A proline in a surface loop is the landmark of this site on a thiamine-binding protein domain-containing protein. Beside the loop, helical stretches of the target present mostly polar and charged side chains, along with a valine and a leucine. The binder is a helical miniprotein of 93 residues.

Target sequence: MAIVEVTITPLGTGTPSVSHYVAEVHKVLEQAPEALKYQLTPMSTIIEGELQDILSVIQRMHEVPFEKGALRVSTSIKIDDRRDKKASMEQKLKSVQEKL

Starting binder: SEARDEALLEGFKADFQALIAEFRARAERVSSPGELERLYRRYERRLVELAARVERAISGEESRRDLRRRARYASQSLNFAYKFARRRRFPNQ

The two are predicted to dock like this:
């Protein structure tokens, strides 16, 4: 039902390296019990599934930098929630290719 | 073995997905926030029991650590579903 793009940016970190945050954030997604599909990209994470499940996972991902000593986290979320037909990452990629 | 433990972890994920789907379906039929909270506590206990059963079957220490992490995430997911249902069904309560 939804495809979401999320970017998590820790701000004002006092100690842990950026690579440490990224690894732990990916572990949250990798070990998520929710029924999700996802794709890691260099700039963001794309997640497909039920919106409630996606938001639950994002909340857990958002907390990781705080647990690692960040004092401020900026999280950007873009939601494409289509309810008139099933949406998928494959369908969106196919639609773009057909328009090229 | 690592292969057996991985199958147990996959089984935990599937069983949790069934558990939370059932919780969500029943949450739509409760009549009060008190009834919803009691339903949530019942499913929280079922989740704890599920995780304990799988943990006892796991043989590797790394896999056991992974299960505990996945169980923590599942508990958070169930709590989120409860809070979502409460706000939607019983706003301002």
């Amino acid at each position: 039902m939804a495809i979401v793009e999320v970017t998590i940016t820790p701000l004002g970190t006092g100690t842990p390296s950026v690579s440490h945050y990224v690894a732990e954030v990916h572990k949250v997604l990798e070990q998520a019990p929710e029924a999700l599909k996802y794709q890691l990209t260099p700039m963001s994470t794309i997640i497909e599934g039920e919106l409630q499940d996606i938001l639950s996972v994002i909340q857990r991902m958002h907390e990781v930098p705080f647990e690692k000593g960040a004092l401020r986290v900026s999280t950007s979320i873009k939601i494409d929630d289509r309810r008139d037909k099933k949406a998928s990452m494959e369908q969106k990629l196919k639609s773009v290719q057909e328009k090229l | 073995s690592e292969a057996r433990d991985e199958a147990l972890l996959e089984g935990f994920k599937a069983d949790f997905q069934a558990l939370i789907a059932e919780f969500r379906a029943r949450a739509e039929r409760v009549s009060s926030p008190g009834e919803l909270e009691r339903l949530y506590r019942r499913y929280e206990r079922r989740l704890v029991e599920l995780a304990a059963r799988v943990e006892r079957a796991i043989s590797g220490e790394e896999s056991r650590r992974d299960l505990r992490r996945r169980a923590r995430y599942a508990s958070q997911s169930l709590n989120f579903a409860y809070k979502f249902a409460r706000r939607r069904r019983f706003p301002n309560q």

All structures and binding effects described here are predicted by computation, not measured at the bench.

In the starting model, binder Lys13 and Phe16 of helix 1 and Tyr73 and Ala74 of helix 3 gather around that proline, target Pro33. Further along, binder helix 3 lies across the target helix bearing Gln52, Ser56 and Arg60. All mutations are in the binder, and each variant is made from and compared with the working design, the best obtained so far.

The variant carrying p.Lys13Arg and p.Phe84Asn is a far poorer predicted binder. Binder Lys13 originally rests on target Pro33, and binder Phe84, in helix 3, on target Gln52. Arginine conserves the charge with a broader tip, while asparagine gives up the aromatic face. The variant cannot be placed reliably on the target, so its new contacts are unknown.

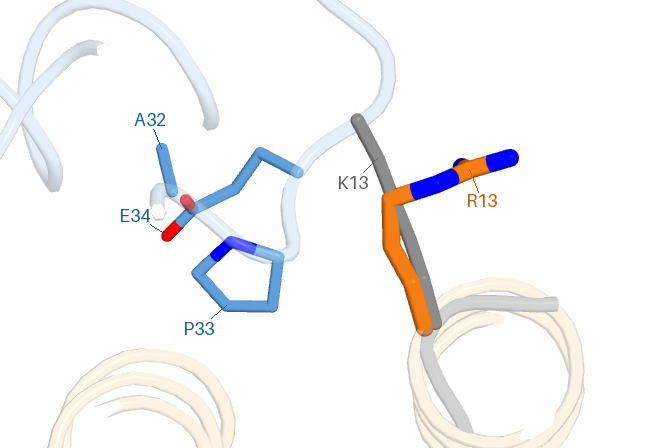
Binder p.Lys13Arg, overlaid on the earlier pose, with the old side chain gray, the new one orange and target Ala32, Pro33 and Glu34 blue. Only one of the repeated predictions is pictured each time, with dashes for its possible hydrogen bonds; some don't hold up in repeat predictions, and the text doesn't count them.

Combining p.Lys13Val with p.Arg69Tyr is computed to be strongly unfavorable. Binder Arg69, in helix 3, hydrogen-bonds to target Gln31 and lies against the similarly charged target Lys27. Tyrosine removes that charge pairing but may forfeit the hydrogen bond, and valine may be too short to reach target Pro33. No dependable complex emerges to settle either point.

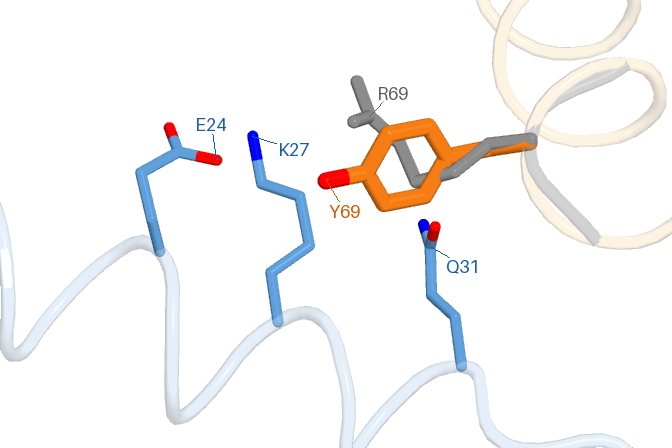
Binder p.Arg69Tyr, overlaid on the earlier pose, with target Glu24, Lys27 and Gln31.

With p.Gln76Trp and p.Phe80Leu, both in helix 3, the design is a much poorer predicted binder. Binder Gln76 normally leans on target Arg60, while binder Phe80 spreads over target Gln52, Leu55, Ser56 and Gln59. Leucine is hydrophobic but lacks a broad, flat face, and tryptophan may crowd the arginine. The resulting binding geometry is uncertain.

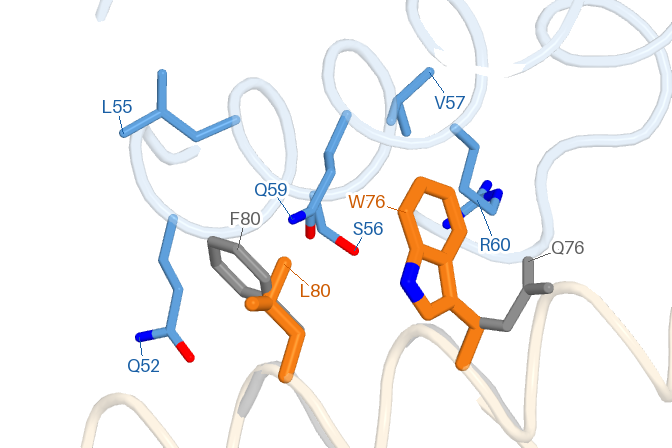
Binder p.Phe80Leu and p.Gln76Trp, superposed on the earlier pose, with target Gln52, Leu55, Ser56, Gln59 and Arg60.

The adjacent mutations p.Phe80Thr and p.Ala81Glu are computed to be highly unfavorable. Threonine can cover little of the surface beneath binder Phe80. Binder Ala81 only grazes target Gln52, and a glutamate there could bring negative charge near target Asp53, although the variant has no trustworthy pose to confirm this.

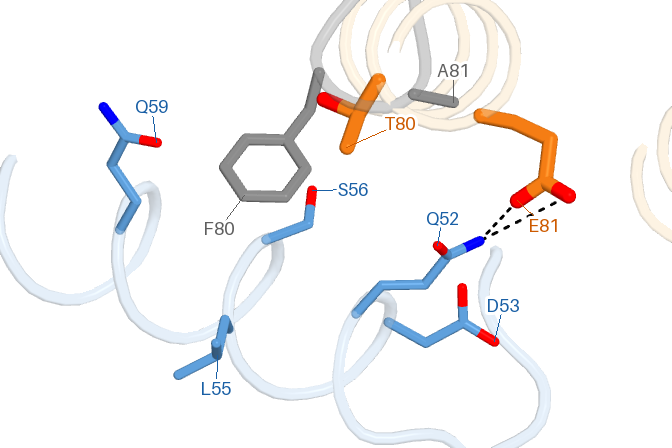
Binder p.Phe80Thr and p.Ala81Glu with target Gln52, Asp53, Leu55, Ser56 and Gln59.

Introducing p.Lys13Glu and p.Phe84His gives a far poorer predicted binder. The first reverses the charge of a side chain lying on target Pro33, next to the acidic target Glu34. The second offers target Gln52 a smaller, more polar ring. Repulsion and lost packing are both plausible, but the new contacts cannot be assigned.

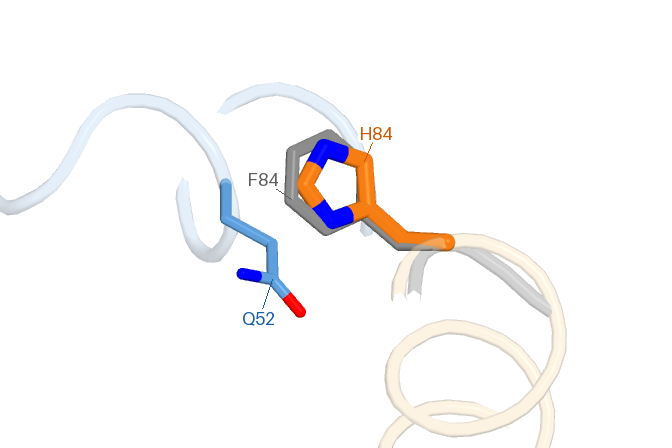
Binder p.Phe84His, overlaid on the earlier pose, beside target Gln52.

The pair p.Arg70Asn and p.Phe80Gln is computed to be very unfavorable. Binder Arg70 lays its long side chain from helix 3 against target Gln31, which asparagine may not reach. Glutamine at binder position 80 might seem suited to the polar patch around target Gln52 and Gln59, but the methylene groups of those residues also make a good seat for a ring. The variant finds no convincing placement.

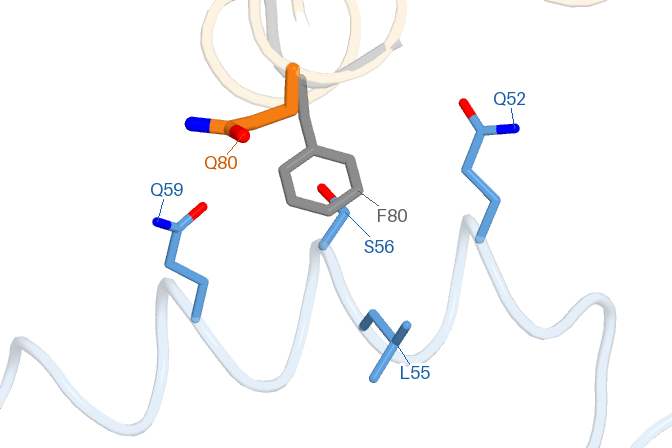
Binder p.Phe80Gln, superposed on the earlier pose, with target Gln52, Leu55, Ser56 and Gln59.

A variant with p.Lys13Arg and p.Gln76Glu is a much poorer predicted binder. Glutamate could in principle complement target Arg60, which binder Gln76 touches, yet no reliable complex is obtained. The arginine introduced beside target Pro33 has now appeared in two unfavorable variants, which casts suspicion on it without isolating its effect.

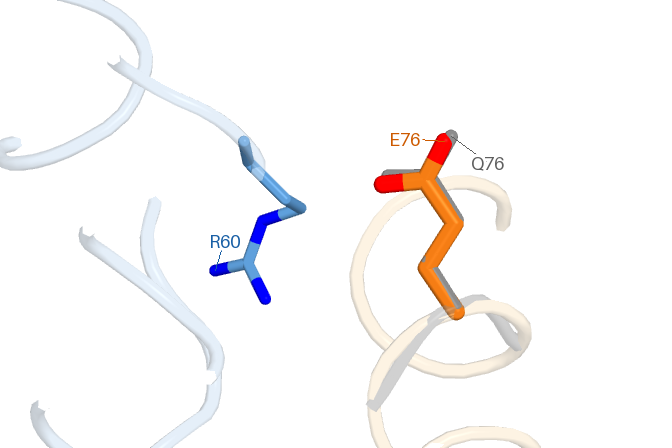
Binder p.Gln76Glu, overlaid on the earlier pose, beside target Arg60.

Together, p.Gln76Asn and p.Phe84Arg are computed to be strongly unfavorable. One shortens the side chain that meets target Arg60, and the other replaces the ring on target Gln52 with a flexible cation. Both could loosen the packing of binder helix 3, though the new arrangement is unresolved. The starting sequence is still the working design.

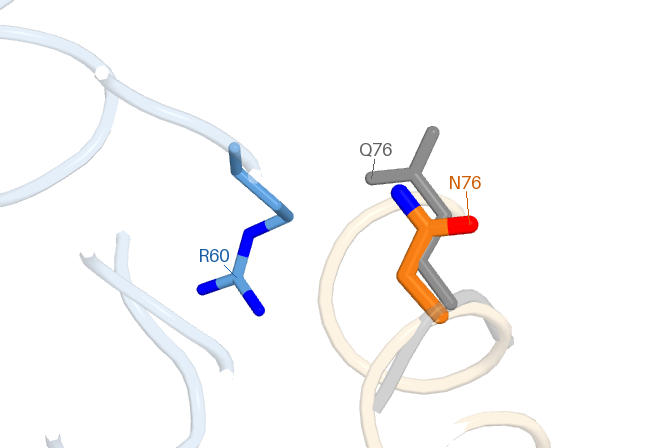
Binder p.Gln76Asn, superposed on the earlier pose, beside target Arg60.

The variant bearing p.Ile20Leu and p.Leu67Met is a better predicted binder. Neither binder Ile20, in helix 1, nor binder Leu67, in helix 3, has a persistent contact with the target. Afterwards, binder Leu20 just brushes target Asp53, and the methionine still has no steady partner. The contacts do not explain the gain, though these conservative hydrophobic exchanges may adjust how the binder's own helices fit together. Both mutations enter the working design.

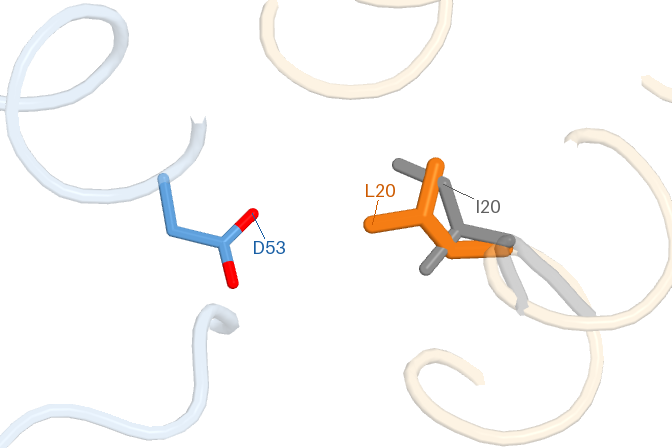
Binder p.Ile20Leu beside target Asp53.

Adding p.Ser77Asn and p.Ala81Ile is computed to be highly unfavorable. Binder Ser77 hydrogen-bonds to target Glu34, and binder Ala81, a turn further along helix 3, lightly touches target Gln52. Enlarging these small residues may hold the helix away from the target, but the variant's position is too uncertain to tell.

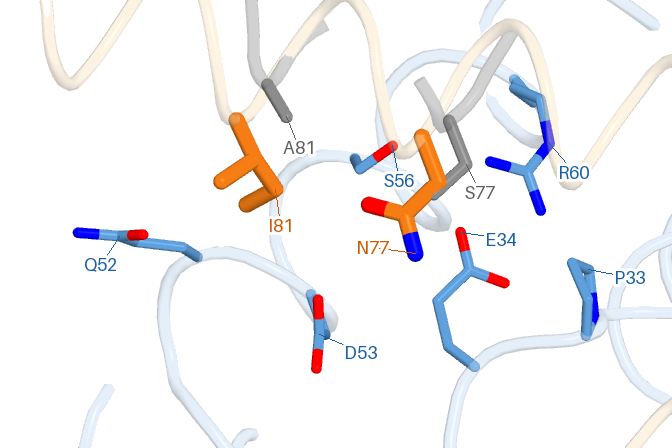
Binder p.Ser77Asn and p.Ala81Ile with target Pro33, Glu34, Gln52, Asp53, Ser56 and Arg60.

The mutations p.Arg69Gln and p.Phe80Thr yield a far poorer predicted binder. The new glutamine rests on target Gln31 but lacks the arginine's hydrogen bond to it and its contact with target Lys27. The threonine merely skims target Gln52 and Ser56, no longer reaching Leu55 or Gln59. Elsewhere, binder Tyr73 loses target Val28 and binder Gln76 loses target Arg60, although binder Ser77 gains packing against target Glu34. The disturbance thus appears to spread along the helix.

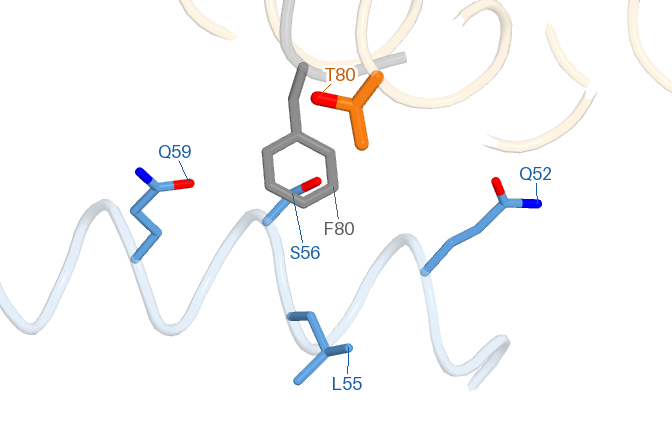
Binder p.Phe80Thr with target Gln52, Leu55, Ser56 and Gln59.

The combination of p.Leu9Tyr and p.Gln76Asp is computed to be favorable. Binder position 9, in helix 1, has no lasting target contact before or after. Binder Asp76 lies against target Arg60 as the glutamine did, while a hydrogen bond from binder Asp66 to target Gln31 disappears. A short acidic side chain plausibly suits the arginine, although no salt bridge is seen. The earlier glutamate variant may have suffered from the extra length or from its partner mutation, and the tyrosine could contribute indirectly here. Both mutations join the working design.

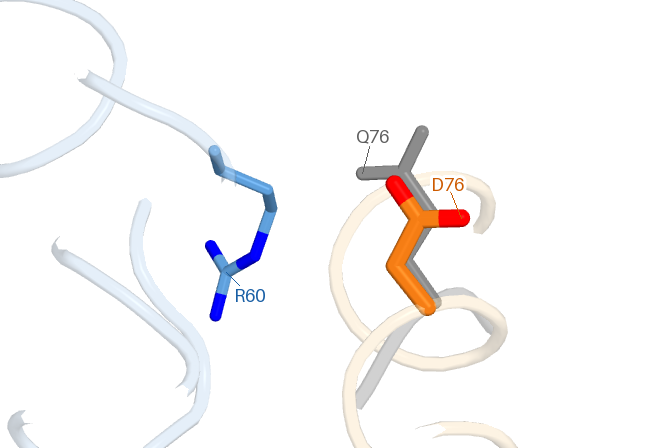
Binder p.Gln76Asp beside target Arg60.

On this background, p.Lys13Trp with p.Ala81Thr makes a much poorer predicted binder. A bulky indole replaces the slender lysine on target Pro33, and a branched side chain replaces the methyl group near target Gln52. Either could crowd the interface, for which no credible model is obtained.

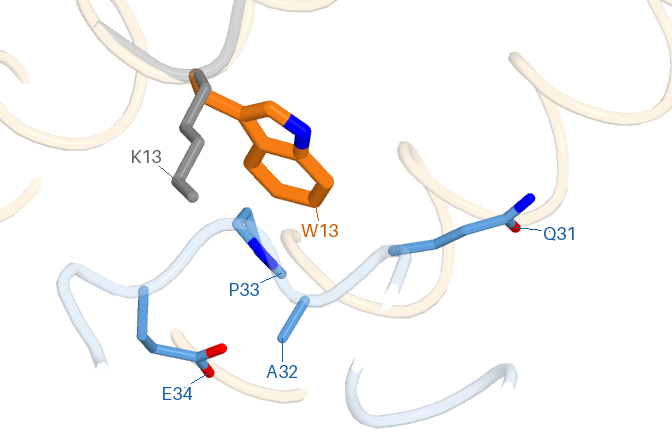
Binder p.Lys13Trp, overlaid on the earlier pose, with target Gln31, Ala32, Pro33 and Glu34.

Pairing p.Gln17Arg with p.Ala81Ile is computed to be very unfavorable. Binder Gln17, in helix 1, hydrogen-bonds to the backbone of target Pro33 and touches target Ala35. Arginine can also donate hydrogen bonds but may be too long for this one, and isoleucine again adds bulk near target Gln52. Where the new side chains would settle is unclear.

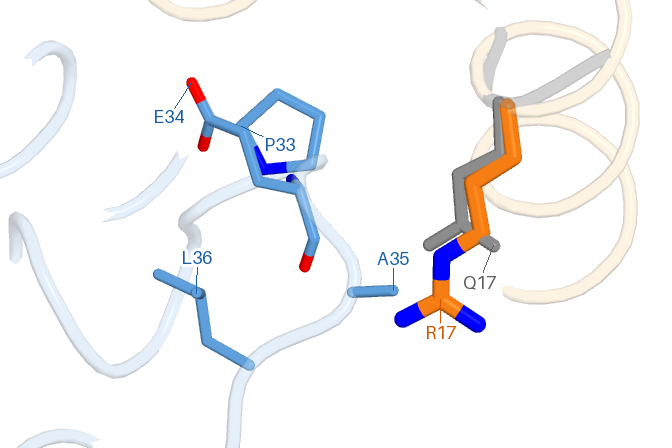
Binder p.Gln17Arg, superposed on the earlier pose, with target Pro33, Glu34, Ala35 and Leu36.

With p.Tyr73Asn and p.Ser77Asn, the design is a far poorer predicted binder. Binder Tyr73 spans target Val28, Gln31, Pro33 and Arg60, linking the loop to the helical parts of the site. Asparagine is probably too small for that role, and in place of binder Ser77 it may upset the hydrogen bond to target Glu34. No well-defined binding mode remains.

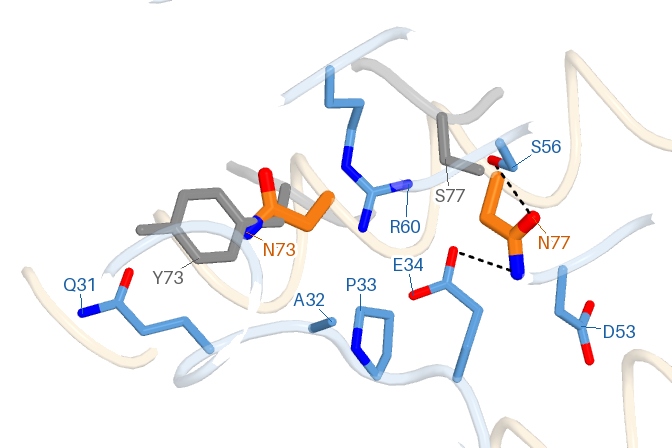
Binder p.Tyr73Asn and p.Ser77Asn with target residues including Gln31, Pro33, Glu34 and Arg60.

The mutations p.Tyr43Phe and p.Ser75Leu are computed to be roughly neutral. Binder positions 43, in helix 2, and 75, in helix 3, make no sustained contact with the target in either form, which may be why losing their hydroxyl groups matters little. The working design is unchanged.

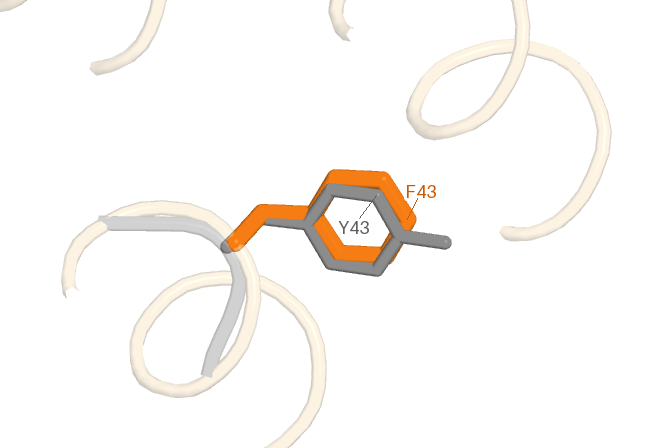
Binder p.Tyr43Phe, with no target residue near enough to be drawn.

A variant combining p.Phe16Val and p.Arg70Ser is a much poorer predicted binder. Binder Phe16 ordinarily meets target Pro33, a common pairing of aromatic and proline rings, and binder Arg70 lies on target Gln31. Both replacements are considerably smaller and probably leave gaps, although the variant cannot be positioned with confidence.

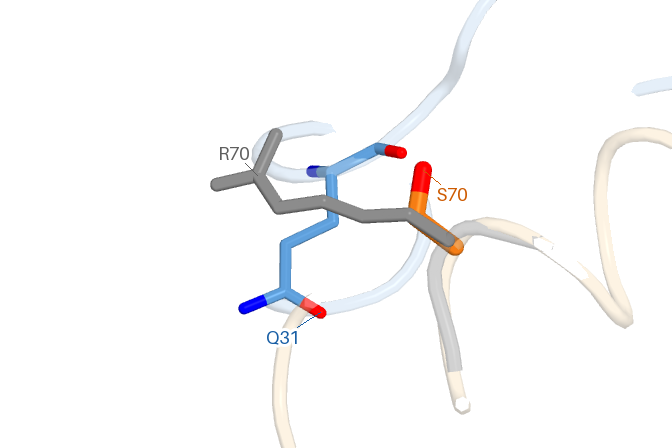
Binder p.Arg70Ser, overlaid on the earlier pose, beside target Gln31.

Introducing p.Gln17Thr and p.Phe80Tyr is computed to be strongly unfavorable. Threonine may fall short of the backbone of target Pro33, which the glutamine hydrogen-bonds. Tyrosine preserves the ring that covers target Leu55 and its neighbors, but adds a hydroxyl that needs room and a polar partner. Without a reliable pose, neither explanation can be checked.

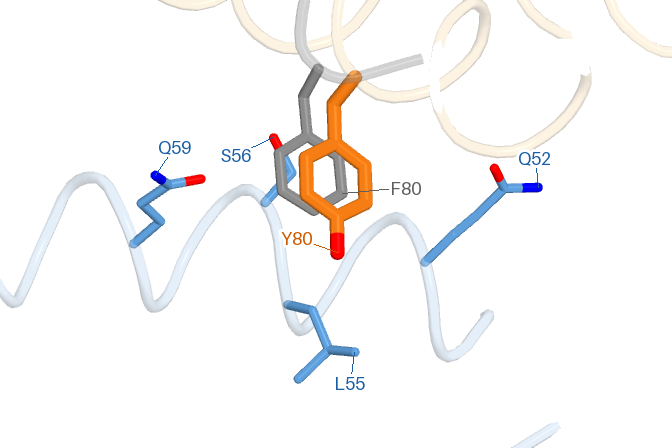
Binder p.Phe80Tyr with target Gln52, Leu55, Ser56 and Gln59.

The best design overall carries p.Leu9Tyr, p.Ile20Leu, p.Leu67Met and p.Gln76Asp. It is a far better predicted binder than the starting sequence, and its interface is modelled with confidence.

Final binder: SEARDEALYEGFKADFQALLAEFRARAERVSSPGELERLYRRYERRLVELAARVERAISGEESRRDMRRRARYASDSLNFAYKFARRRRFPNQ

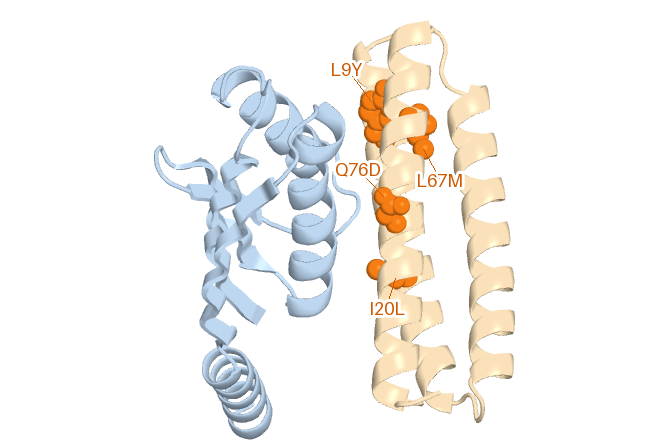
The final complex, with the target pale blue, the binder pale orange and side chains that differ from the start as orange spheres.

The predictions favor a binder that encloses target Pro33 and lays aromatic rings along the nearby target helix. At the loop, this means binder Lys13, Phe16, Tyr73 and a small Ala74 around the proline, with binder Gln17 hydrogen-bonding to its backbone and binder Ser77 to target Glu34. At the helix, binder Phe80 covers target Gln52, Leu55, Ser56 and Gln59, supported by binder Phe84 on target Gln52. Long basic side chains complete the interface: binder Arg69 and Arg70 engage target Gln31, and binder Arg24 hydrogen-bonds to target Gln52 and forms a salt bridge with target Asp53.

Because the mutations come in pairs, preferences at single positions remain inferences. The predictions disfavor variants that replace the binder's interface rings or Lys13, shorten its Arg69 or Arg70, alter the reach of its Gln17, or enlarge its Ser77 or Ala81. They favor keeping those residues, with a short acidic side chain at binder position 76 facing target Arg60, and seeking further gains among hydrophobic or aromatic residues outside the main contact surface, as at binder positions 9, 20 and 67.